# Reading a Binder Interface on an ImmA/IrrE Family Metallo-endopeptidase

The surface covered here is a mixed one. Aromatic and other nonpolar side chains form a broad greasy patch, acidic residues gather along one side of it, and a few arginines sit toward the other. The target is an ImmA/IrrE family metallo-endopeptidase from *Timonella senegalensis*, and the binder is an 81-residue minibinder.

Target sequence: MHNLLAHAASLGCRVYFFPMPDDWEGYFDSSDAIVINSRMTEPYQREVLAHELGHAWHGHDWRHPHDQERDERQADLYAARLLISPTEYALAEAICEHPAAIARELAISTDLVTIWQDWLHRQRIPA

Starting binder sequence: SFFDAYDEAMSQLTPEQREKAREEFPDSLAEVEAIEDDDDRRLLANATAAAIRYKYQNPGDSGVVQAGGDTFRLRRKRDAQ

This is the structural model for those sequences.
């Protein structure tokens, strides 16, 4: 969590942890405030925060989205690249290449592992 | 006060909706009162008001709601599955 908070500060984002009903992830304002549900598990909090930092980095405008699906994909890829160490990924993949097993090893969602893998396949040097 | 947007949202609810809102957000309001910084306290009170407005008044597909001069994108958890 500490490294994510430092990254948020570098983007000019203010991060708050605040209790919300159990069915909420967070509240995200247009003035760079990111309010994370304090009742979520820390791994889930990290993924929600990293995703919102992806929106902040890309400058996505929620009031006038040109392509909401693309904006979400960009934020998810940003989160995957922020949360996944290439070195730790390679070690986890060497144990078992199944995405769910890698996700357990890295303590992240399988969805982010899949996004990482798709990104890696598009790189100049294949995994 | 920093609760103006909350009070406005609550006044627009039915009595039944107000009772449900008090039951669903009590920890949010208690935490807001404990915040020392005036600007942070106002932001989080407005965010809570926005969440109440979204749930009970005009839930849009986008989850974008205004409260107290702030605009919030509200995000609910995906199904627990």
């Amino acid at each position: 969590m500490h490294n994510l908070l430092a990254h948020a500060a570098s983007l000019g984002c203010r991060v708050y942890f605040f209790p919300m009903p159990d069915d909420w992830e967070g509240y995200f304002d247009s003035s760079d405030a990111i309010v994370i549900n304090s009742r979520m598990t820390e791994p889930y909090q990290r993924e929600v925060l990293a995703h919102e930092l992806g929106h902040a980095w890309h400058g996505h405008d929620w009031r006038h989205p040109h392509d909401q699906e693309r904006d979400e994909r960009q934020a998810d890829l940003y989160a995957a690249r922020l949360l996944i160490s290439p070195t730790e990924y390679a070690l986890a993949e060497a144990i078992c290449e199944h995405p769910a097993a890698i996700a357990r090893e890295l303590a992240i969602s399988t969805d982010l592992v899949t996004i990482w893998q798709d990104w890696l396949h598009r790189q100049r040097i294949p995994a | 006060s920093f609760f103006d947007a909350y009070d406005e949202a609550m006044s627009q609810l039915t009595p039944e909706q107000r009772e449900k809102a008090r039951e669903e957000f009590p920890d949010s309001l208690a935490e807001v009162e404990a915040i020392e910084d005036d600007d942070d306290r106002r932001l989080l009170a407005n965010a809570t008001a926005a969440a109440i407005r979204y749930k009970y008044q005009n839930p849009g597909d986008s989850g974008v709601v205004q409260a107290g001069g702030d605009t919030f994108r509200l995000r609910r958890k995906r199904d627990a599955q």

On the target, Y16, F18, P19, P21, W24, Y27 and V35 supply most of the nonpolar surface. D22, D23, E25, E52 and E72 supply negative charge, while R14 and R39 supply positive charge. H51, E52 and H55 belong to the HExxH motif that typically holds the catalytic zinc in this family.

The starting binder meets this surface with three elements. Helix 2 lies over F18, P19 and P21; helix 3 covers Y16, F18, V35 and Y27; and strand 2 pairs with the target's own strand around E25 to S30, running into a basic tail near the acidic residues.

The structures are computed models, and each outcome is a calculation from how a structure predictor scores the interface, not a laboratory measurement. Each variant below is compared with the template, the best design so far.

## 1. F72Y and R75H

Both replacements are in the binder's strand 2. F72 rests against the target's D29. R75 does more: its backbone pairs with E25 and G26, and its side chain forms salt bridges with E25 and E72.

Predicted affinity is lower, so the template stays as it was. Y72 still touches D29, but H75 keeps only a hydrogen bond to E72 and backbone pairing with E25. A likely reason is that histidine, shorter and mostly neutral, answers the acidic residues less well than arginine.

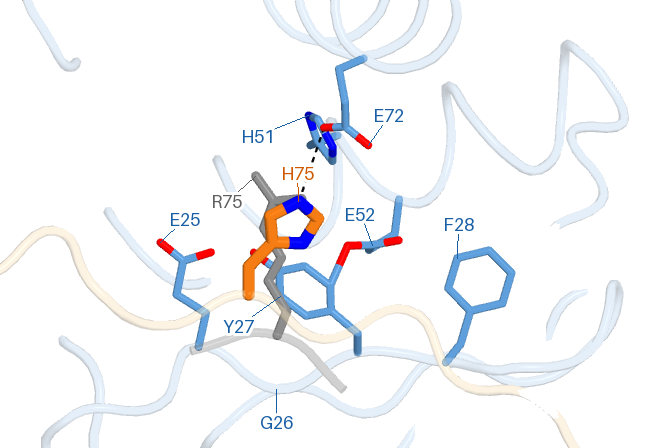
R75H in the binder, with the old side chain in gray, the new one in orange and target residues including E25, H51 and E72 in blue. The close-ups each come from a single predicted structure, whose polar contacts are dashed; the description keeps to bonds found in a majority of the models.

## 2. E31R and F72I

E31, on helix 2 of the binder, lies against the target's F18 and P19. F72, on strand 2, touches D29.

This variant ranks about level with the template in the predictions, and the replacements are not kept. R31 covers the same two residues, and I72 reaches Y27 as well as D29. Elsewhere, the binder's F25 gains M20, while S28 loses F18 and L43 loses Y16. These gains and losses may roughly cancel.

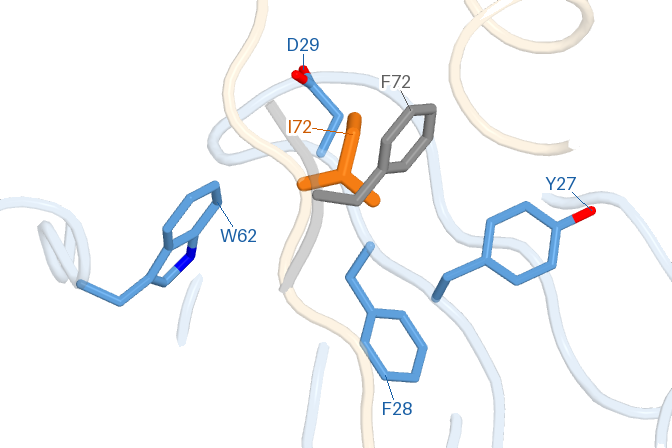
F72I in the binder, near the target's Y27, F28, D29 and W62.

## 3. L43E and K77E

L43, on helix 3 of the binder, sits on the target's Y16 and A33. K77, in the tail after strand 2, touches D22, D23, W24, E25, M40 and Y44; its side chain also hydrogen-bonds to the backbone of D22.

Predicted affinity falls a long way, and the template is unchanged. The model no longer places this binder confidently, so there are no new contacts to read. Both replacements add negative charge, and at position 77 it would face D22, D23 and E25, where repulsion is a reasonable suspicion.

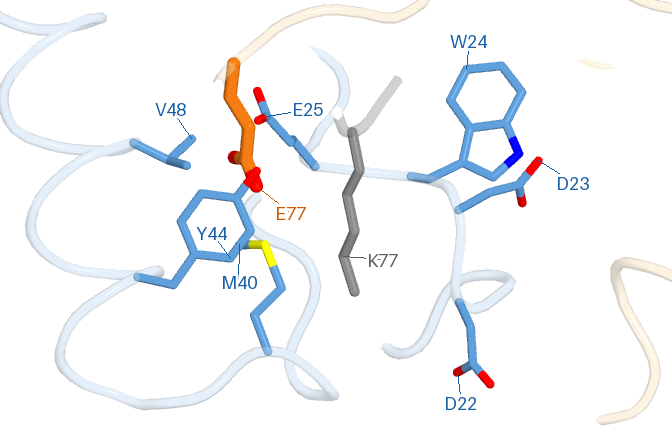
K77E, with the variant laid onto the earlier design's pose, near the target's D22, D23, E25 and Y44.

## 4. F25M and D40S

F25, on helix 2 of the binder, covers the target's P21. D40, on helix 3, touches Y16 and hydrogen-bonds to it.

The variant ranks lower in predicted affinity, and neither replacement is carried forward. Yet M25 still covers P21, and S40 still holds its hydrogen bond to Y16. The contacts therefore don't explain the drop, and the pair doesn't show which replacement matters more.

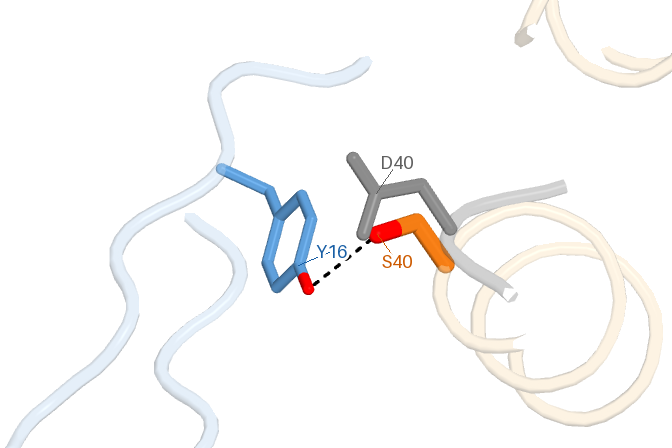
D40S in the binder, beside the target's Y16.

## 5. A47G and L74I

A47, on helix 3 of the binder, rests on the target's Y27. L74, on strand 2, spans W24 and Y27.

There is no clear change in predicted affinity, so the template stands. G47 leaves little contact with Y27, and I74 keeps W24 but loses Y27. The binder's A51 also lets go of Y27, while F72 now reaches it. That new aromatic contact may make up for part of the loss.

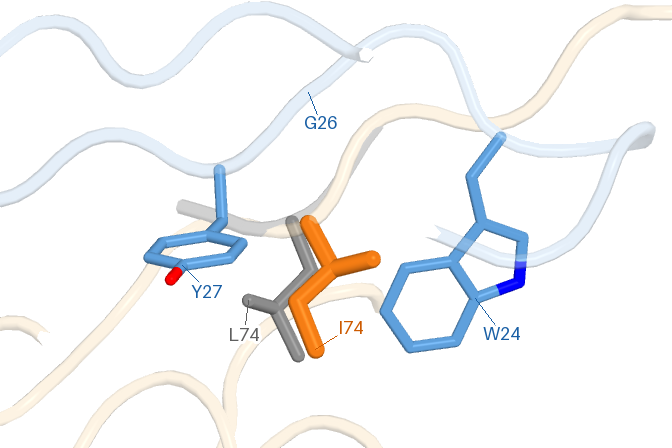
L74I in the binder, near the target's W24, G26 and Y27.

## 6. E31A and L74V

The same two parts of the binder change again: E31, against the target's F18 and P19, and L74, against W24 and Y27.

This time predicted affinity is higher, and the variant becomes the new template, carrying both A31 and V74. Each new side chain touches the same target residues as the old one. The binder's K55 also gains a salt bridge with D23, though L44 loses Y16. One plausible reason is that alanine meets the nonpolar F18 and P19 without setting a charge against them, but the pair leaves the credit undivided.

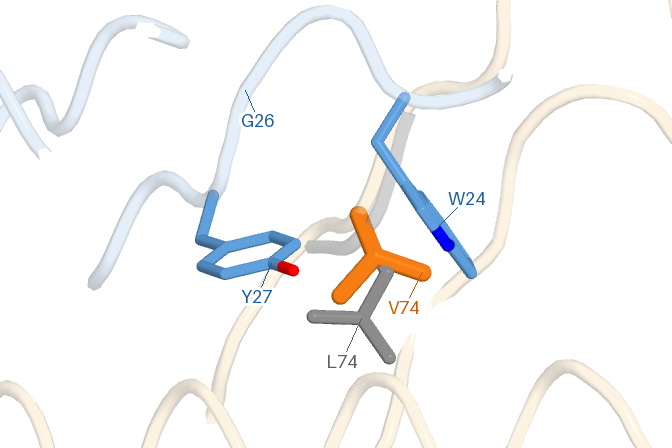
L74V in the binder, near the target's W24, G26 and Y27.

## 7. L44F and F72H

L44, on helix 3 of the binder, fits against the target's F18 and V35. F72, on strand 2, lies by D29.

Predicted affinity is much lower, and the template is kept. The predicted complex loses its confident placement, which leaves no reliable contacts for either new side chain. Phenylalanine is bulkier than leucine and may crowd this spot, although F72H could also contribute.

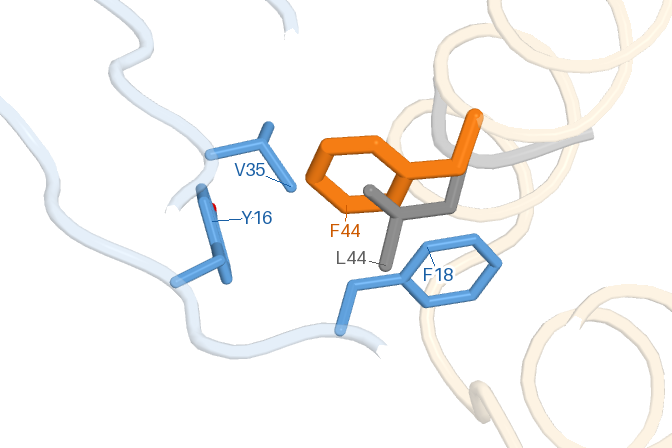
L44F in the binder, near the target's Y16, F18 and V35.

## 8. E24R and L44R

E24, on helix 2 of the binder, only grazes the target's P21. L44 again covers F18 and V35.

The variant ranks far lower by prediction, so both original residues remain. Once more the model gives no dependable placement. R44 would bring a positive charge to a nonpolar part of the target, a likely source of trouble, but E24R changes alongside it.

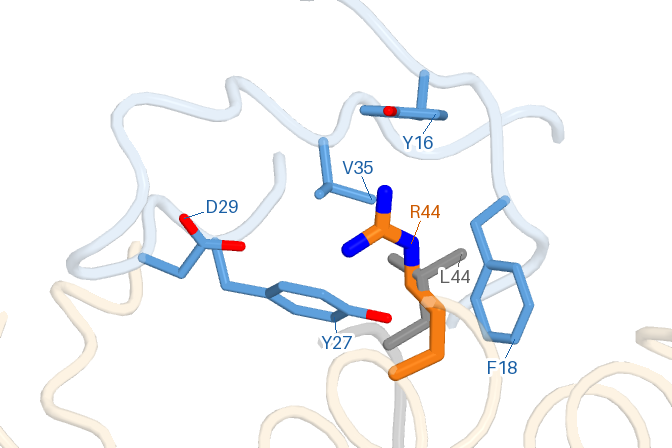
L44R in the binder, near the target's Y16, F18, Y27 and V35.

## 9. Q57N and R73F

Q57, on helix 3 of the binder, has no steady contact with the target. R73, on strand 2, pairs through its backbone with F28, touches F28 and W62, and forms a salt bridge with E52.

Predicted affinity is higher, and this variant becomes the template with N57 and F73 in place. F73 keeps the backbone pairing and the contact with W62 but gives up the salt bridge. N57 still touches nothing steadily, while the binder's K55 now reaches W24. An aromatic side chain probably suits W62 well, though the two replacements are not tested apart.

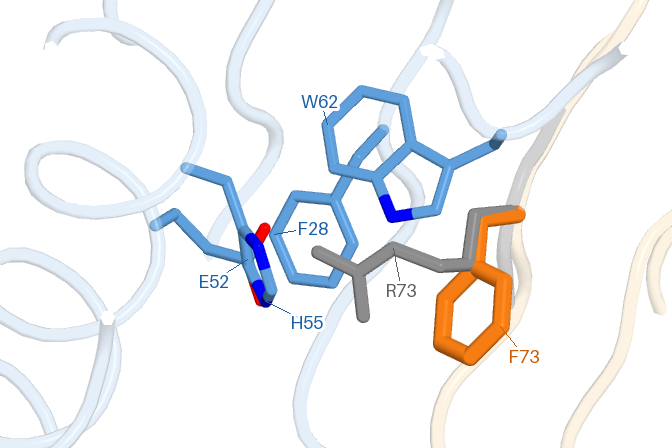
R73F in the binder, near the target's F28, E52, H55 and W62.

## 10. L44M and F73T

In the current template, the binder's L44 touches the target's Y16, F18 and V35. F73 pairs with F28 through its backbone and covers W62 with its ring.

Predicted affinity drops sharply, and the template is unchanged. M44 keeps all three of L44's contacts. T73 keeps the backbone pairing and touches F28, but no longer reaches W62. Losing the aromatic ring beside W62 is a likely factor, although L44M is not cleared by this pair.

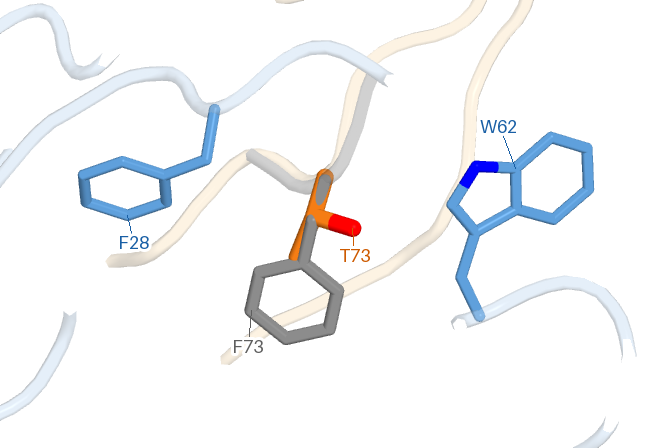
F73T in the binder, near the target's F28 and W62.

## 11. D7R and E24L

D7, on helix 1 of the binder, has no steady contact with the target, and E24, on helix 2, only brushes P21.

Even so, the variant ranks far lower in predicted affinity, and neither replacement is kept. R7 and L24 both lack steady target contacts. The binder's D40 gains a salt bridge with R14, while R76 loses its packing against D23. These small shifts don't account for so large a fall.

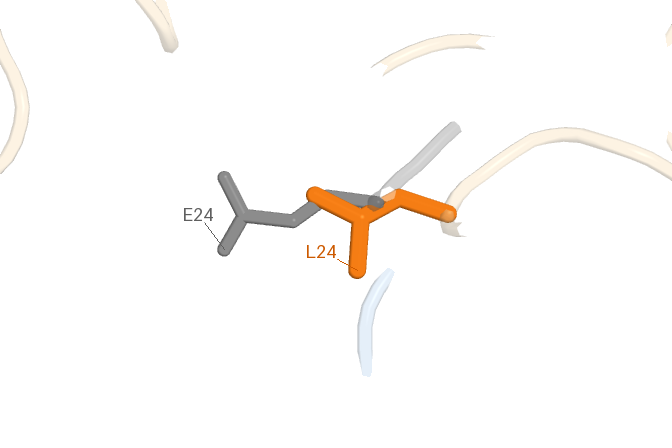
E24L in the binder, with no target residue close enough to be drawn.

## 12. R75K and R76T

R75, on strand 2 of the binder, pairs with the target's E25 and G26 through its backbone, hydrogen-bonds to H51 and forms salt bridges with E52 and E72. Its neighbor R76 touches W24 and D23, with a salt bridge to D23.

The predictions put this variant far below the template, which is retained. K75 holds the backbone pairing and a salt bridge with E25, but loses H51, E52 and E72. T76 has only faint contact with the target. Weaker charge pairing with the acidic residues is the likely reason.

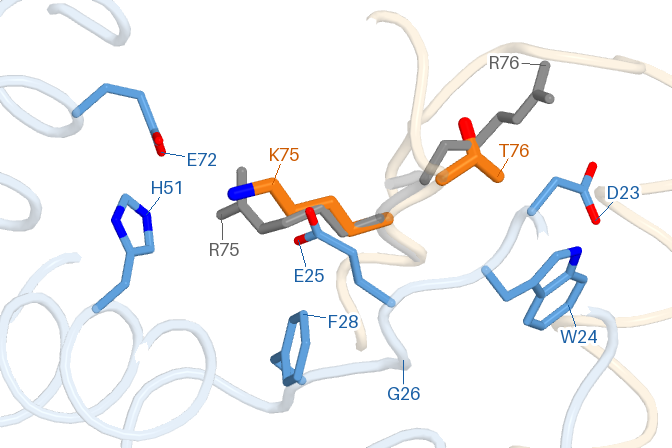
R75K and R76T in the binder, near the target's D23, W24, E25, H51 and E72.

## 13. A31I and F72W

A31, on helix 2 of the binder, touches the target's F18 and P19. F72, on strand 2, touches D29.

Predicted affinity is much lower, and both replacements are dropped. I31 keeps its two contacts, and W72 gains Y27, F28 and A33. Meanwhile the binder's D27 loses P19 and its salt bridge with R39, and S28 loses its hydrogen bond to the backbone of P19. The added bulk may disturb helix 2's fit, at a cost the new contacts don't repay.

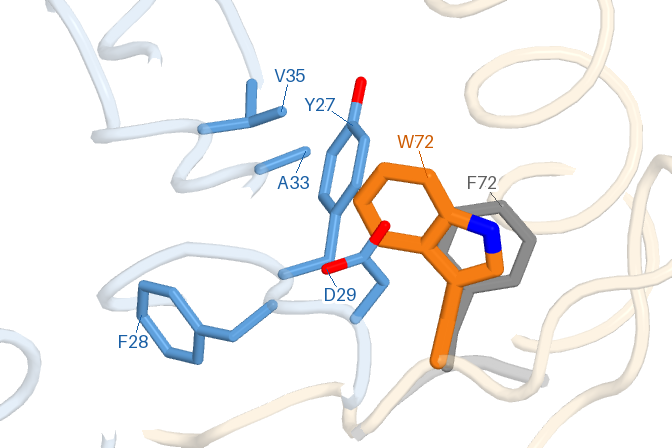
F72W in the binder, near the target's Y27, F28, D29, A33 and V35.

## 14. S28E and R76M

S28, on helix 2 of the binder, touches the target's F18 and hydrogen-bonds to the backbone of P19. R76, on strand 2, covers W24 and pairs with D23.

The result is a large drop in predicted affinity, with the template left alone. E28 gains a salt bridge with R39 and touches P19 and M20, but loses F18. M76 keeps W24 without the charge pair to D23. That missing positive charge may weigh more than the new salt bridge.

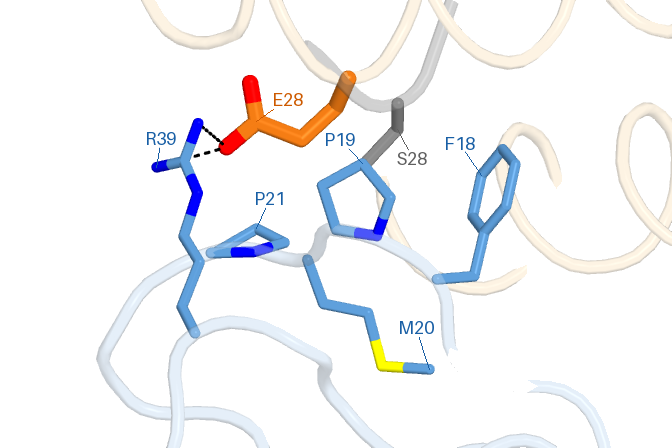
S28E in the binder, near the target's F18, P19, M20 and R39.

## 15. A31M and R76N

A31 of the binder lies on the target's F18 and P19, and R76 provides the salt bridge with D23 and contact with W24.

This variant ranks lower in predicted affinity, so the template keeps A31 and R76. M31 holds F18 but not P19, and N76 barely meets its old partners. The binder's D27 also loses its salt bridge with R39. Asparagine carries no charge to offer D23, which probably contributes.

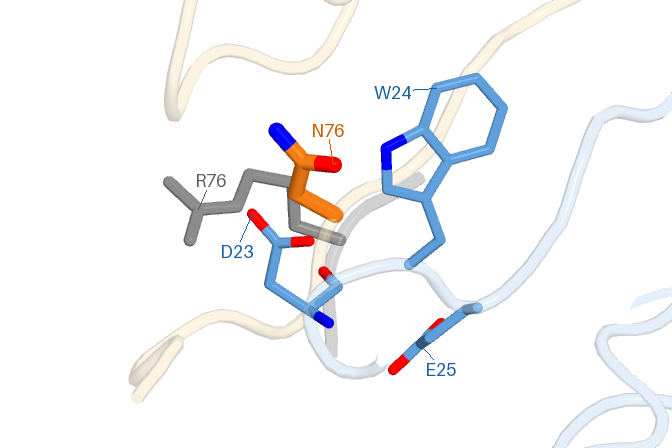
R76N in the binder, near the target's D23, W24 and E25.

## 16. L44F and F73G

L44 of the binder touches the target's Y16, F18 and V35. F73 pairs with F28 through its backbone and covers W62.

Predicted affinity is again far lower, and the template does not change. F44 reaches the same three residues as leucine. G73 keeps the backbone pairing but has no side chain to place on W62. That loss is a likely part of the result, with L44F still a possible contributor.

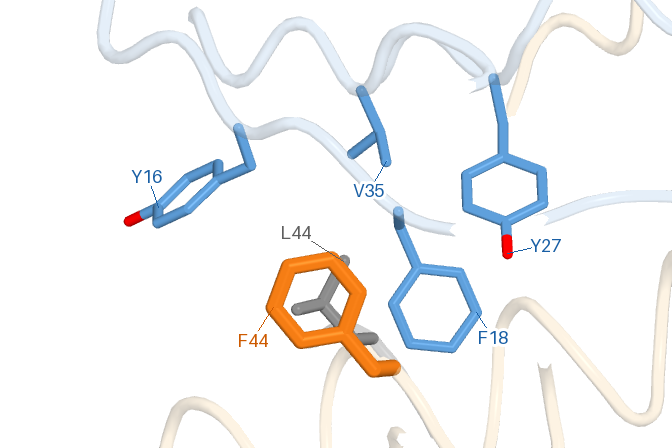
L44F in the binder, near the target's Y16, F18, Y27 and V35.

## 17. D7R and S28R

D7 of the binder sits on helix 1, away from steady target contact. S28, on helix 2, touches the target's F18 and hydrogen-bonds to the backbone of P19.

The variant ranks much lower by prediction, and the template keeps both original residues. No confident arrangement of the complex emerges, so the contacts can't explain the result. Arginine is far larger than serine and may not fit against F18 and P19, but D7R is changed too.

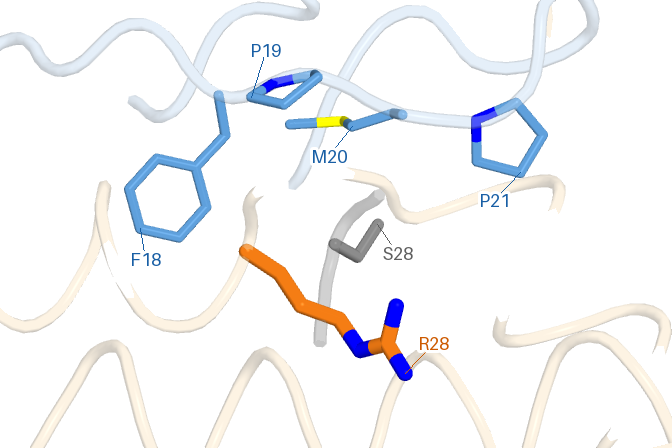
S28R in the binder, near the target's F18, P19, M20 and P21.

## 18. V74L and A80R

V74, on strand 2 of the binder, touches the target's W24 and Y27. A80, in the tail, has no steady contact.

Predicted affinity is essentially unchanged, so the template keeps V74 and A80. L74 touches the same two residues as valine. R80 gains contact with Y44 and a salt bridge with E47, yet the ranking doesn't improve. A salt bridge near the end of a chain may add little if that end is mobile.

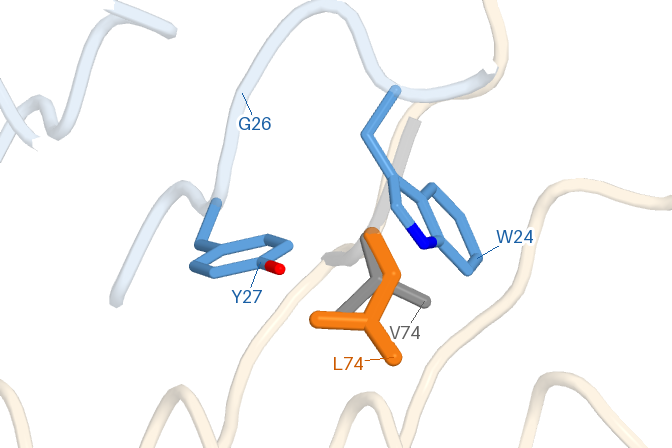
V74L in the binder, near the target's W24, G26 and Y27.

## 19. D27P and Y54V

D27, on helix 2 of the binder, touches the target's P19 and forms a salt bridge with R39. Y54, on helix 3, has slight contact with W24.

Predicted affinity falls steeply, and neither replacement is adopted. P27 has no steady contact with the target, while V54 makes a firmer contact with W24. Proline can't replace aspartate's charge opposite R39, which is a likely reason for the drop.

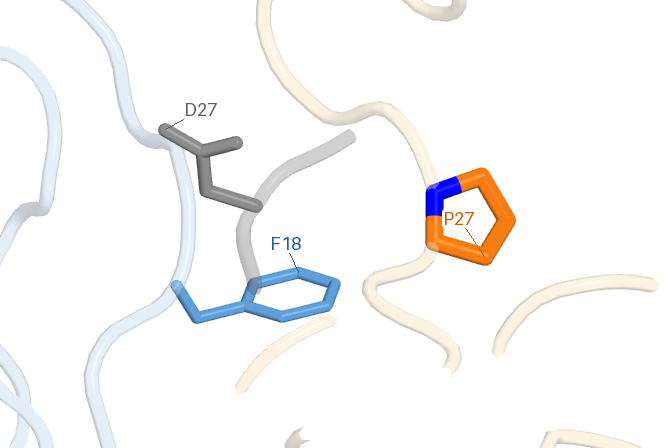
D27P, with the old binder laid onto the new pose, near the target's F18.

## The final design

The best design overall is the variant from trial 9. It carries E31A, L74V, Q57N and R73F, and its predicted affinity is far higher than that of the starting binder.

Final binder sequence: SFFDAYDEAMSQLTPEQREKAREEFPDSLAAVEAIEDDDDRRLLANATAAAIRYKYNNPGDSGVVQAGGDTFFVRRKRDAQ

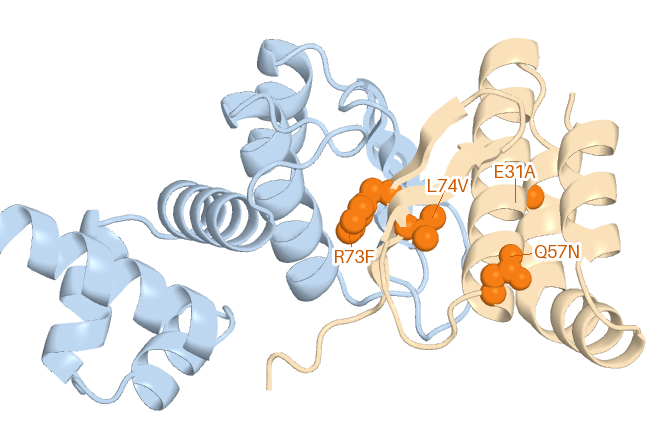
The whole final complex, with the target in pale blue, the binder in pale orange and the side chains that differ from the start as orange spheres.

## What this target wants from a binder

For the nonpolar patch, the predictions favor modest, uncharged side chains. At binder position 44, facing Y16, F18 and V35, leucine is the safest choice: phenylalanine, methionine and arginine all appear in variants that rank far lower, though always with a second replacement. Position 31, over F18 and P19, seems to suit alanine; isoleucine and methionine there belong to lower-ranked pairs. Position 74, by W24 and Y27, tolerates valine, leucine or isoleucine.

Beside W62, the predictions favor phenylalanine at position 73. Threonine and glycine both lose that contact in variants that rank far lower, each alongside a change at L44. At position 72, none of the four substitutes for phenylalanine brings a clear gain that can be credited to it.

Against the acidic side, the predictions favor positive charge. Arginine at 75 can meet E25, E52 and E72, arginine at 76 meets D23, and lysine at 77 sits among D22, D23 and E25. Neutral replacements at 76, and histidine or lysine at 75, accompany lower rankings, as does glutamate at 77.

On helix 2, the better bets are aspartate at 27, opposite R39, and a small serine at 28, against F18 and P19. Large or charged residues at 28 are best avoided. Caution also extends to D7 and E24, which barely meet the target: changes there appear only in variants with much lower predicted affinity, and the contacts don't show why.